# Nanobody design against a Sandaracinus RelE/ParE family toxin

Target, a type II toxin-antitoxin system RelE/ParE family toxin from Sandaracinus (possibly one domain of it): MLRAKLTPRARGELTRITEWWRAERPSAPELVLDELEAALATLTTAPHLGVAYPRARPGTRRFLLTQTRFHVDYAVRGGDLIVLSIWSSLRRHGPRLG

Starting binder, a 125-residue nanobody (VHH): QVQLVESGGGSVQAGGSLRLSCAASGSTSSIRVFGWFRQAPGKEREGVAALFTKYGTTYYANSVKGRFTVSLDNAKNTVYLQMNSLKPEDTALYYCAALRIRLNGGGEADFSNYWGQGTQVTVSA

Backbone model:
Amino acid sequence: MLRAKLTPRARGELTRITEWWRAERPSAPELVLDELEAALATLTTAPHLGVAYPRARPGTRRFLLTQTRFHVDYAVRGGDLIVLSIWSSLRRHGPRLG
Amino acid sequence: QVQLVESGGGSVQAGGSLRLSCAASGSTSSIRVFGWFRQAPGKEREGVAALFTKYGTTYYANSVKGRFTVSLDNAKNTVYLQMNSLKPEDTALYYCAALRIRLNGGGEADFSNYWGQGTQVTVSA
């Protein structure tokens, strides 16, 4: 089982996203964090469930949080699953990772 | 402690159906994800399906999408895997897992994971 870690970029993104979500969706204020945590539990045991994302560094995969529509960009490095970025699927382009 | 007991495995012909059950007992209120995993001889264990307990969101491996359905009966603390249109390549030992995860302030995840003993599924051509 892989260990899950967030980059400093991803941590900053998560903070901004969760603050925004709590303000805009008070009926389900923890949904983004809950979905992310459940996704990480899944991906650390089954990292191939995300899709390959060839527009970023080699080995980058993307997983959609279907309730909140955020993408999680991640890579497996050694025994770690590294979350590189978290961003809204409503953008036309993902963030540059590289 | 969480204990998981799988059942419902067996042998079927290709095209058949089976329903696996995973009864969870113990301190189950903190479980974030129930997952189904499988391992065929000589292969690595792979994820098949996952169910996020709070909102019922499900995820499937591409190889089983449209054929397998995961569901949860909260009253019985039992997760199910309905397997339809079974193929010989679905032959494996199927494991239930209960996963608890929490992100900490340093951006790392703390895990508490529980596994069943597995139930065998064999699909004949």

The target site comprised a helical surface centred on L31 to T45, an N-terminal strand from L2 to L6, and nearby residues including M1, A46, L49, F63, T66 and Q67. Numbering is sequential along each chain and follows no antibody scheme.

All structures and binding outcomes here were predicted in silico from a model's scoring of the interface, and none was measured. Each mutant was made from, and compared with, the best design so far, called the current lead. Initially this was the starting nanobody, which the model could not place reliably on the target.

## 1. G105K

Binder G105, in CDR3, had no assignable contacts. Replacing it with lysine was predicted to be neutral, and the mutation was not kept. A long, positively charged side chain here left the binding mode unresolved.

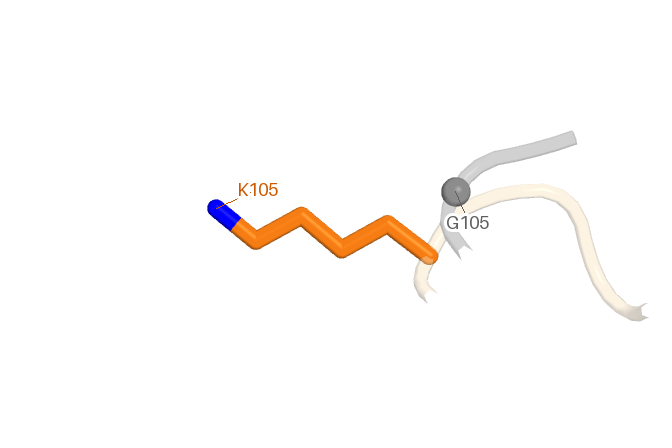
G105K, with no target residue close enough to draw; close-ups show the old side chain in gray, the new one in orange and target residues in blue. In every panel, a dashed line is a polar contact in that particular model; the description keeps to bonds found in a majority of the models.

## 2. A109V

This mutation enlarged a CDR3 alanine whose target partners were unknown. Predicted binding was reduced. The mutant also lacked a reliable pose, so any crowding by the branched valine was conjecture.

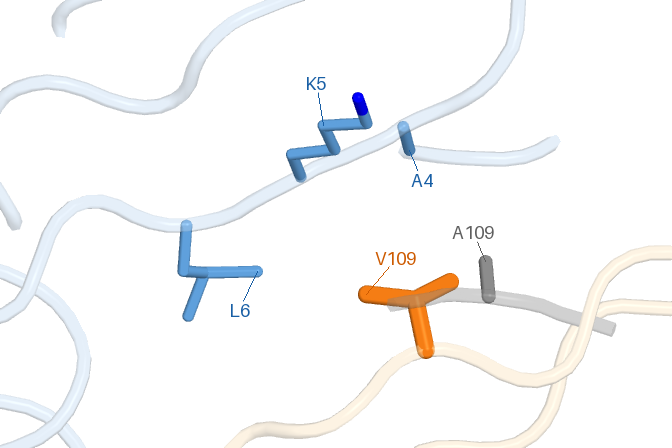
A109V with target A4, K5 and L6.

## 3. G107A

Alanine added a methyl group at binder G107, another CDR3 position without defined contacts. Predicted binding was essentially unchanged, and the glycine stayed. Alanine restricts the backbone more than glycine does, but this did not settle the nanobody's placement.

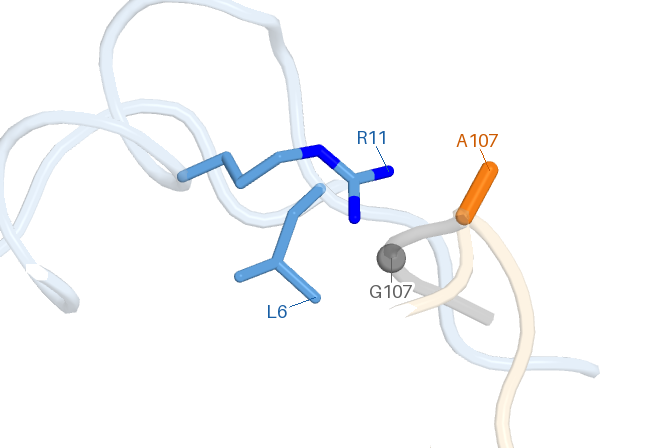
G107A with target L6 and R11.

## 4. L99I

Binder L99, near the start of CDR3 and with no established partner, became its isomer isoleucine. The mutant scored about level with the current lead and was set aside. Moving the branch closer to the backbone produced no dependable pose.

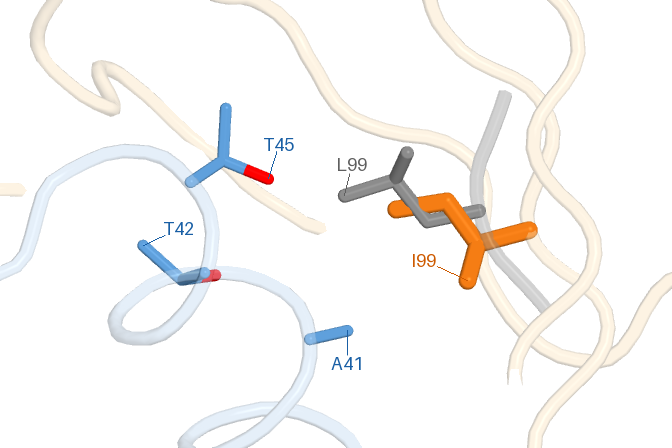
L99I with target A41, T42 and T45.

## 5. N113M

Near the other end of CDR3, polar N113, likewise without known contacts, was exchanged for a long, flexible methionine. The mutation was predicted to be deleterious. The complex remained too uncertain to show why.

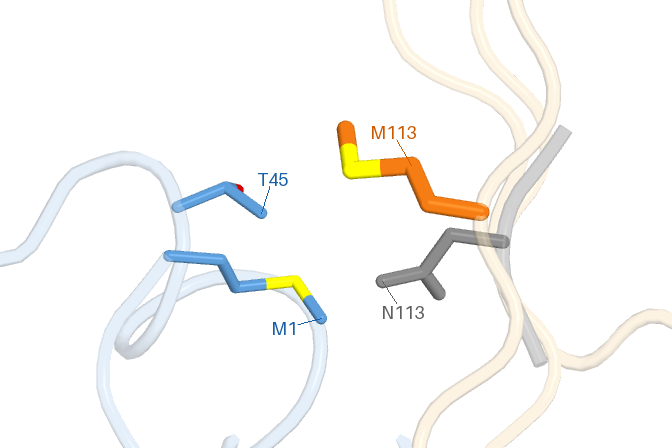
N113M with target M1 and T45.

## 6. K54A

This mutation removed the charge and most of the side chain of binder K54 in CDR2, whose partners were undetermined. It was expected to reduce affinity. A lost attraction to the acidic target helix was plausible, although neither design had a pose firm enough to confirm it.

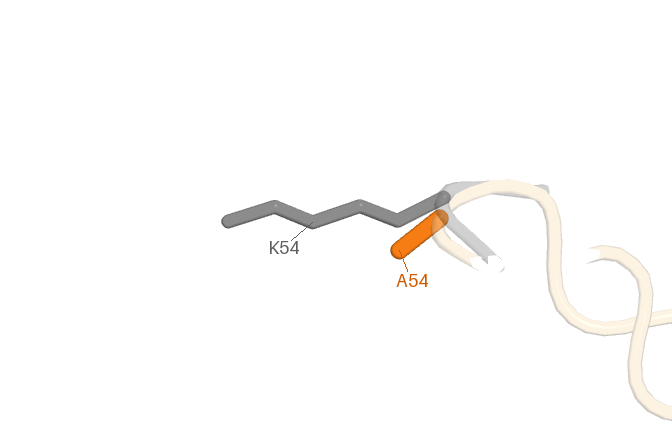
K54A, with the old binder laid onto the new pose and no target residue close enough to draw.

## 7. L103Q

Binder L103, in CDR3, had no defined contacts when it was replaced by polar glutamine. The mutant was inferior by the score. Its placement stayed uncertain, so a need for nonpolar character here was only a possibility.

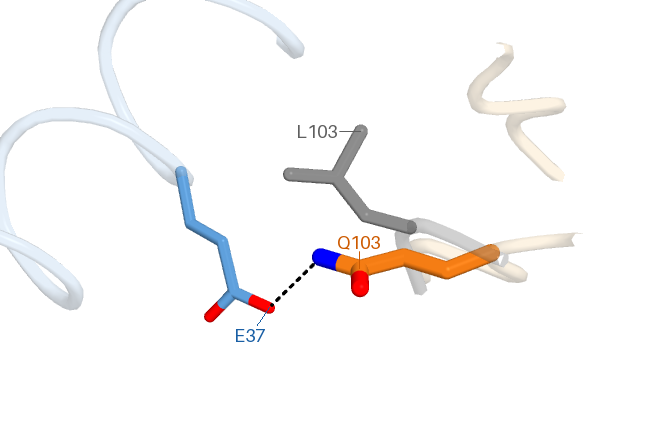
L103Q with target E37, the old binder laid onto the new pose.

## 8. L103V

The same leucine was shortened to valine, which kept the position nonpolar. Predicted binding fell, again without an interpretable pose. Together with the glutamine result, this suggested that leucine's size or shape mattered as well as its chemistry.

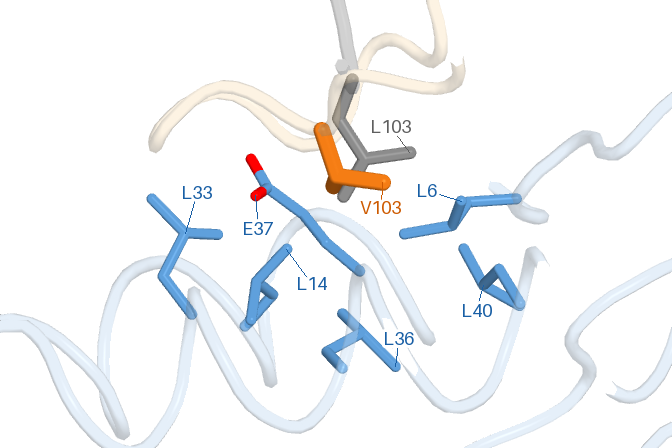
L103V with target L6, L14, L33, L36, E37 and L40.

## 9. F111V

Binder F111, a bulky CDR3 aromatic with no assignable partners, was changed to valine. The modelled interface improved greatly, and the mutant became the current lead.

The nanobody now had a well-defined pose, with V111 against target M1 and A41, where the N-terminus lay beside the helix. The likely explanation was that a compact hydrophobic side chain fitted a space too tight for a phenyl ring.

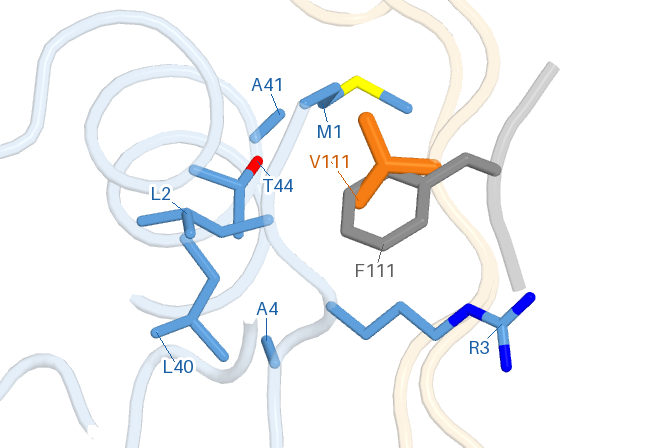
F111V with target M1, L2, R3, A4, L40, A41 and T44.

## 10. Y59I

In the F111V lead, CDR2 residue Y59 hydrogen-bonded to target E35 and the backbone of T66, and rested against F63 and T66. Isoleucine here was predicted to be neutral and was not adopted.

I59 gave up both hydrogen bonds and lay against target L49 and F63. Elsewhere, binder R32 lost its salt bridges to target D34 and E37. The new hydrophobic packing may have roughly offset these polar losses.

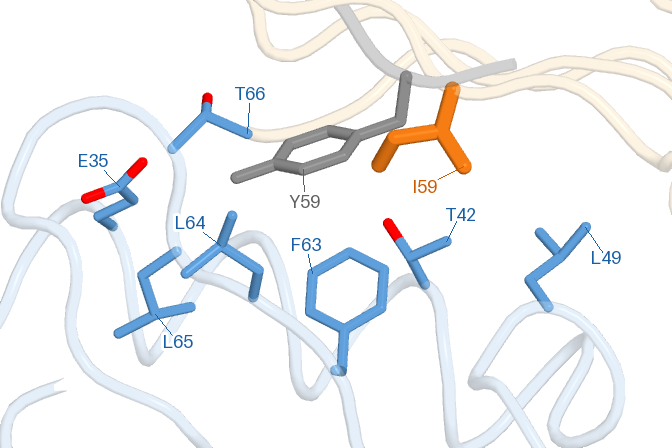
Y59I with target E35, T42, L49, F63, L64, L65 and T66.

## 11. N113V

Binder N113, which touched target M1 in the current lead, was replaced by valine. The mutation was expected to enhance affinity and was carried forward, giving F111V+N113V.

V113 contacted target T45. Binder V111 moved from target M1 to L2, adding both packing and a backbone-to-backbone hydrogen bond, while binder D110 took up contact with M1. Binder Y55 lost a hydrogen bond to target D34. A short, branched residue probably suited the threonine surface and helped CDR3 align with the target strand. Methionine's earlier result argued against hydrophobicity alone, though it came from a different background.

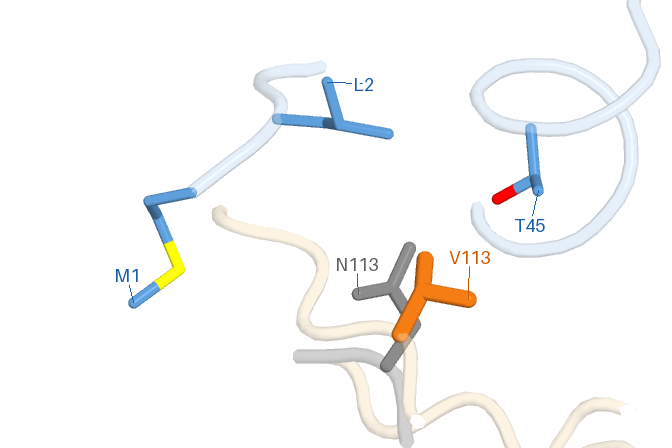
N113V with target M1, L2 and T45.

## 12. L103I

Binder L103 lay against target E37 in the current lead. With isoleucine in its place, the modelled interface deteriorated.

I103 still touched E37, but binder D110 lost target M1, and binder V111 lost both its packing and its backbone hydrogen bond with target L2. Branching next to the backbone may have altered the CDR3 conformation, with effects several residues away.

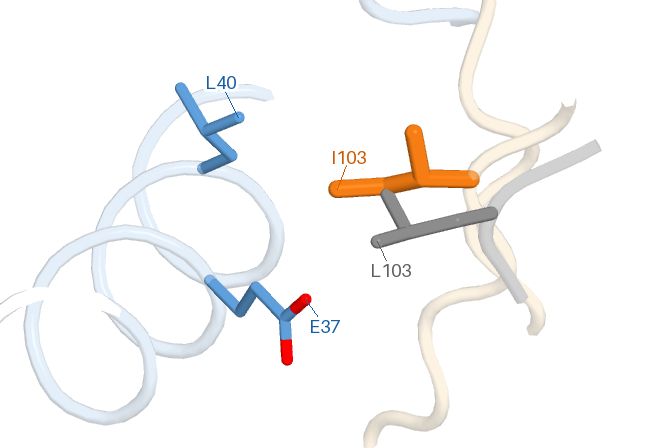
L103I with target E37 and L40.

## 13. F52I

The ring of binder F52, in CDR2, covered target E35, A38 and A39. Substituting isoleucine reduced predicted binding.

Of these three, I52 reached only A38. Binder Y55 gained contacts with target E35 and Q67, and binder T57 shifted its packing from Q67 to T66. Packing was lost between binder F37 and target A46, and between binder K54 and target D34. The two alanines offered a flat patch of helix that a broad ring probably covered better than a smaller aliphatic group.

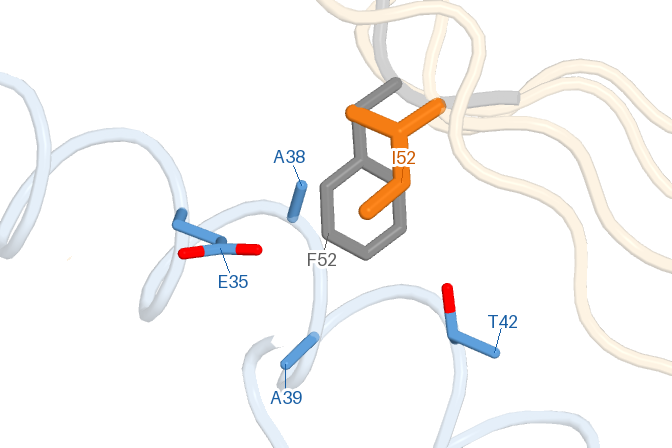
F52I with target E35, A38, A39 and T42.

## 14. V111F

Binder V111 was nestled against target L2, A41 and T44 and shared a backbone hydrogen bond with L2. Restoring the original phenylalanine was predicted to be strongly deleterious.

The model could no longer place the nanobody with confidence, even with V113 present. This mirrored F111V and supported the inference that the space between strand and helix could not accommodate the ring.

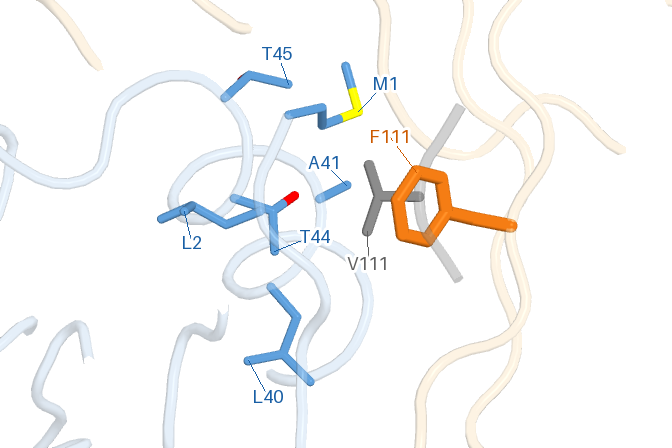
V111F with target M1, L2, L40, A41, T44 and T45.

## 15. F52K

Binder F52, lying over target E35, A38 and A39, was changed to lysine. The mutant was far inferior by the score.

No reliable pose remained. Although target D34 and E35 might seem to invite a positive charge, lysine probably covered the alanine patch poorly and would have been costly to bury there. Both substitutions at this position pointed to a preference for a broad nonpolar surface.

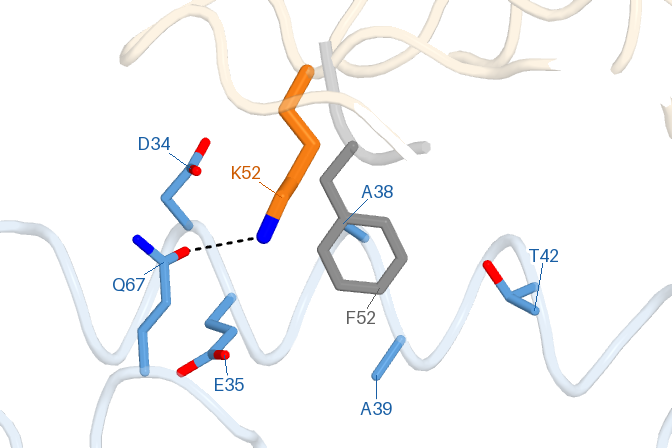
F52K with target D34, E35, A38, A39, T42 and Q67.

## 16. Y59L

In the F111V+N113V lead, binder Y59 still hydrogen-bonded to target E35 and the T66 backbone and touched F63 and T66. Leucine left predicted binding about unchanged, so the current lead stood.

L59 contacted target T42, L49 and F63. Binder L99 gained packing with target T45 as binder W115 lost it, and binder T57 no longer packed against target Q67. Exchanging hydrogen bonds for hydrophobic contact appeared to be an even trade.

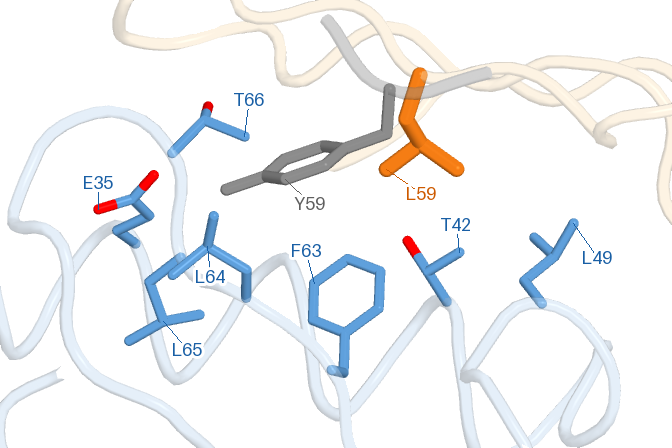
Y59L with target E35, T42, L49, F63, L64, L65 and T66.

## 17. Y59I

Isoleucine was tried at binder position 59 on the F111V+N113V background, removing the same tyrosine contacts with target E35, F63 and T66. Predicted binding was improved, and the mutant became the current lead.

I59 settled against target L49 and F63. The surrounding changes matched those of Y59L, and binder F52 also lost contact with target E35. Unlike in mutant 10, binder R32 kept its salt bridges, which may explain why the same mutation helped only on this background. The contacts did not explain isoleucine's advantage over leucine.

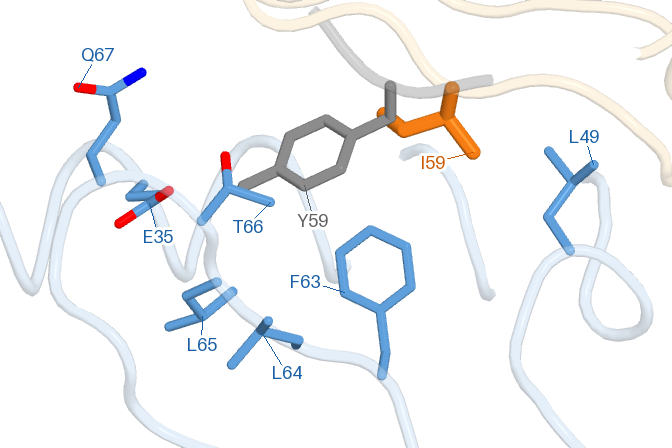
Y59I with target E35, L49, F63, L64, L65, T66 and Q67.

## 18. L103I

Binder L103, still against target E37, was changed to isoleucine in the F111V+N113V+Y59I lead. The mutation was expected to reduce affinity and was discarded.

I103 retained the E37 contact, and binder F52 regained target E35, so the contacts did not account for the decline. The CDR3 losses of mutant 12 did not recur and could not be the general explanation. A subtler preference for leucine's shape would fit all the substitutions tried here.

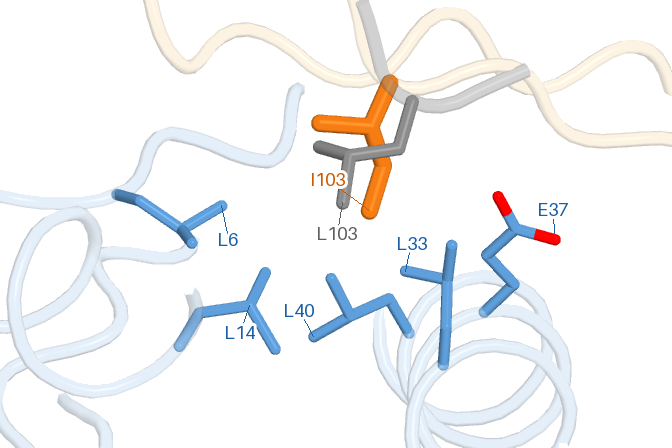
L103I with target L6, L14, L33, E37 and L40.

## Best design and what the target favored

The best design was Y59I+F111V+N113V, which had a confidently modelled interface and was far superior to the start by the score.

Its sequence: QVQLVESGGGSVQAGGSLRLSCAASGSTSSIRVFGWFRQAPGKEREGVAALFTKYGTTIYANSVKGRFTVSLDNAKNTVYLQMNSLKPEDTALYYCAALRIRLNGGGEADVSVYWGQGTQVTVSA

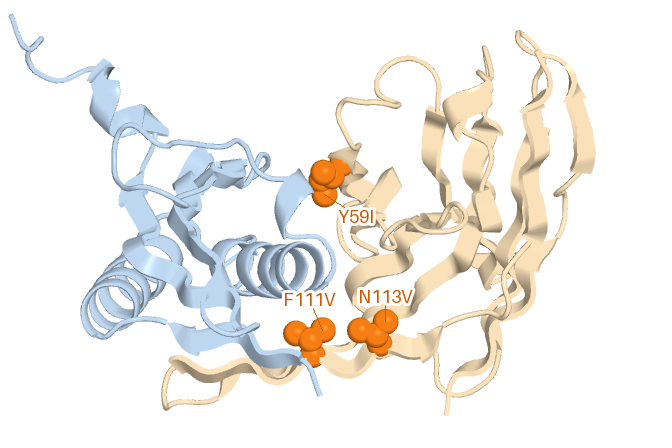
The whole final complex, with the target in pale blue, the binder in pale orange and side chains that differ from the start as orange spheres.

The predictions favored a CDR3 running alongside the target's N-terminal strand, with binder G107, A109 and V111 making backbone hydrogen bonds to target L6, A4 and L2, respectively. Binder D110 added a salt bridge to target R3. The largest predicted gain came from a compact hydrophobic residue at binder position 111, and valine was also preferred at 113.

Along the helix, the modelled interface relied on nonpolar binder side chains: F52 over target A38 and A39, V33 on A38, L99 and I101 around A41, L103 against E37, and framework F37 on T45 and A46. Isoleucine at binder position 59 suited target L49 and F63 once both valines were present. The acidic residues were met by positive charge, with binder R32 bridging to target D34 and E37 and binder K54 to D34. Binder Y55 and T57 hydrogen-bonded to target D34 and Q67, respectively. Several of these binder positions were never varied, so their importance was inferred from contacts alone.

Above all, the predictions disfavored phenylalanine at binder position 111 and lysine at 52. They also argued against isoleucine at 52 and every tested replacement of L103 and, on the starting background, against K54A, A109V and N113M.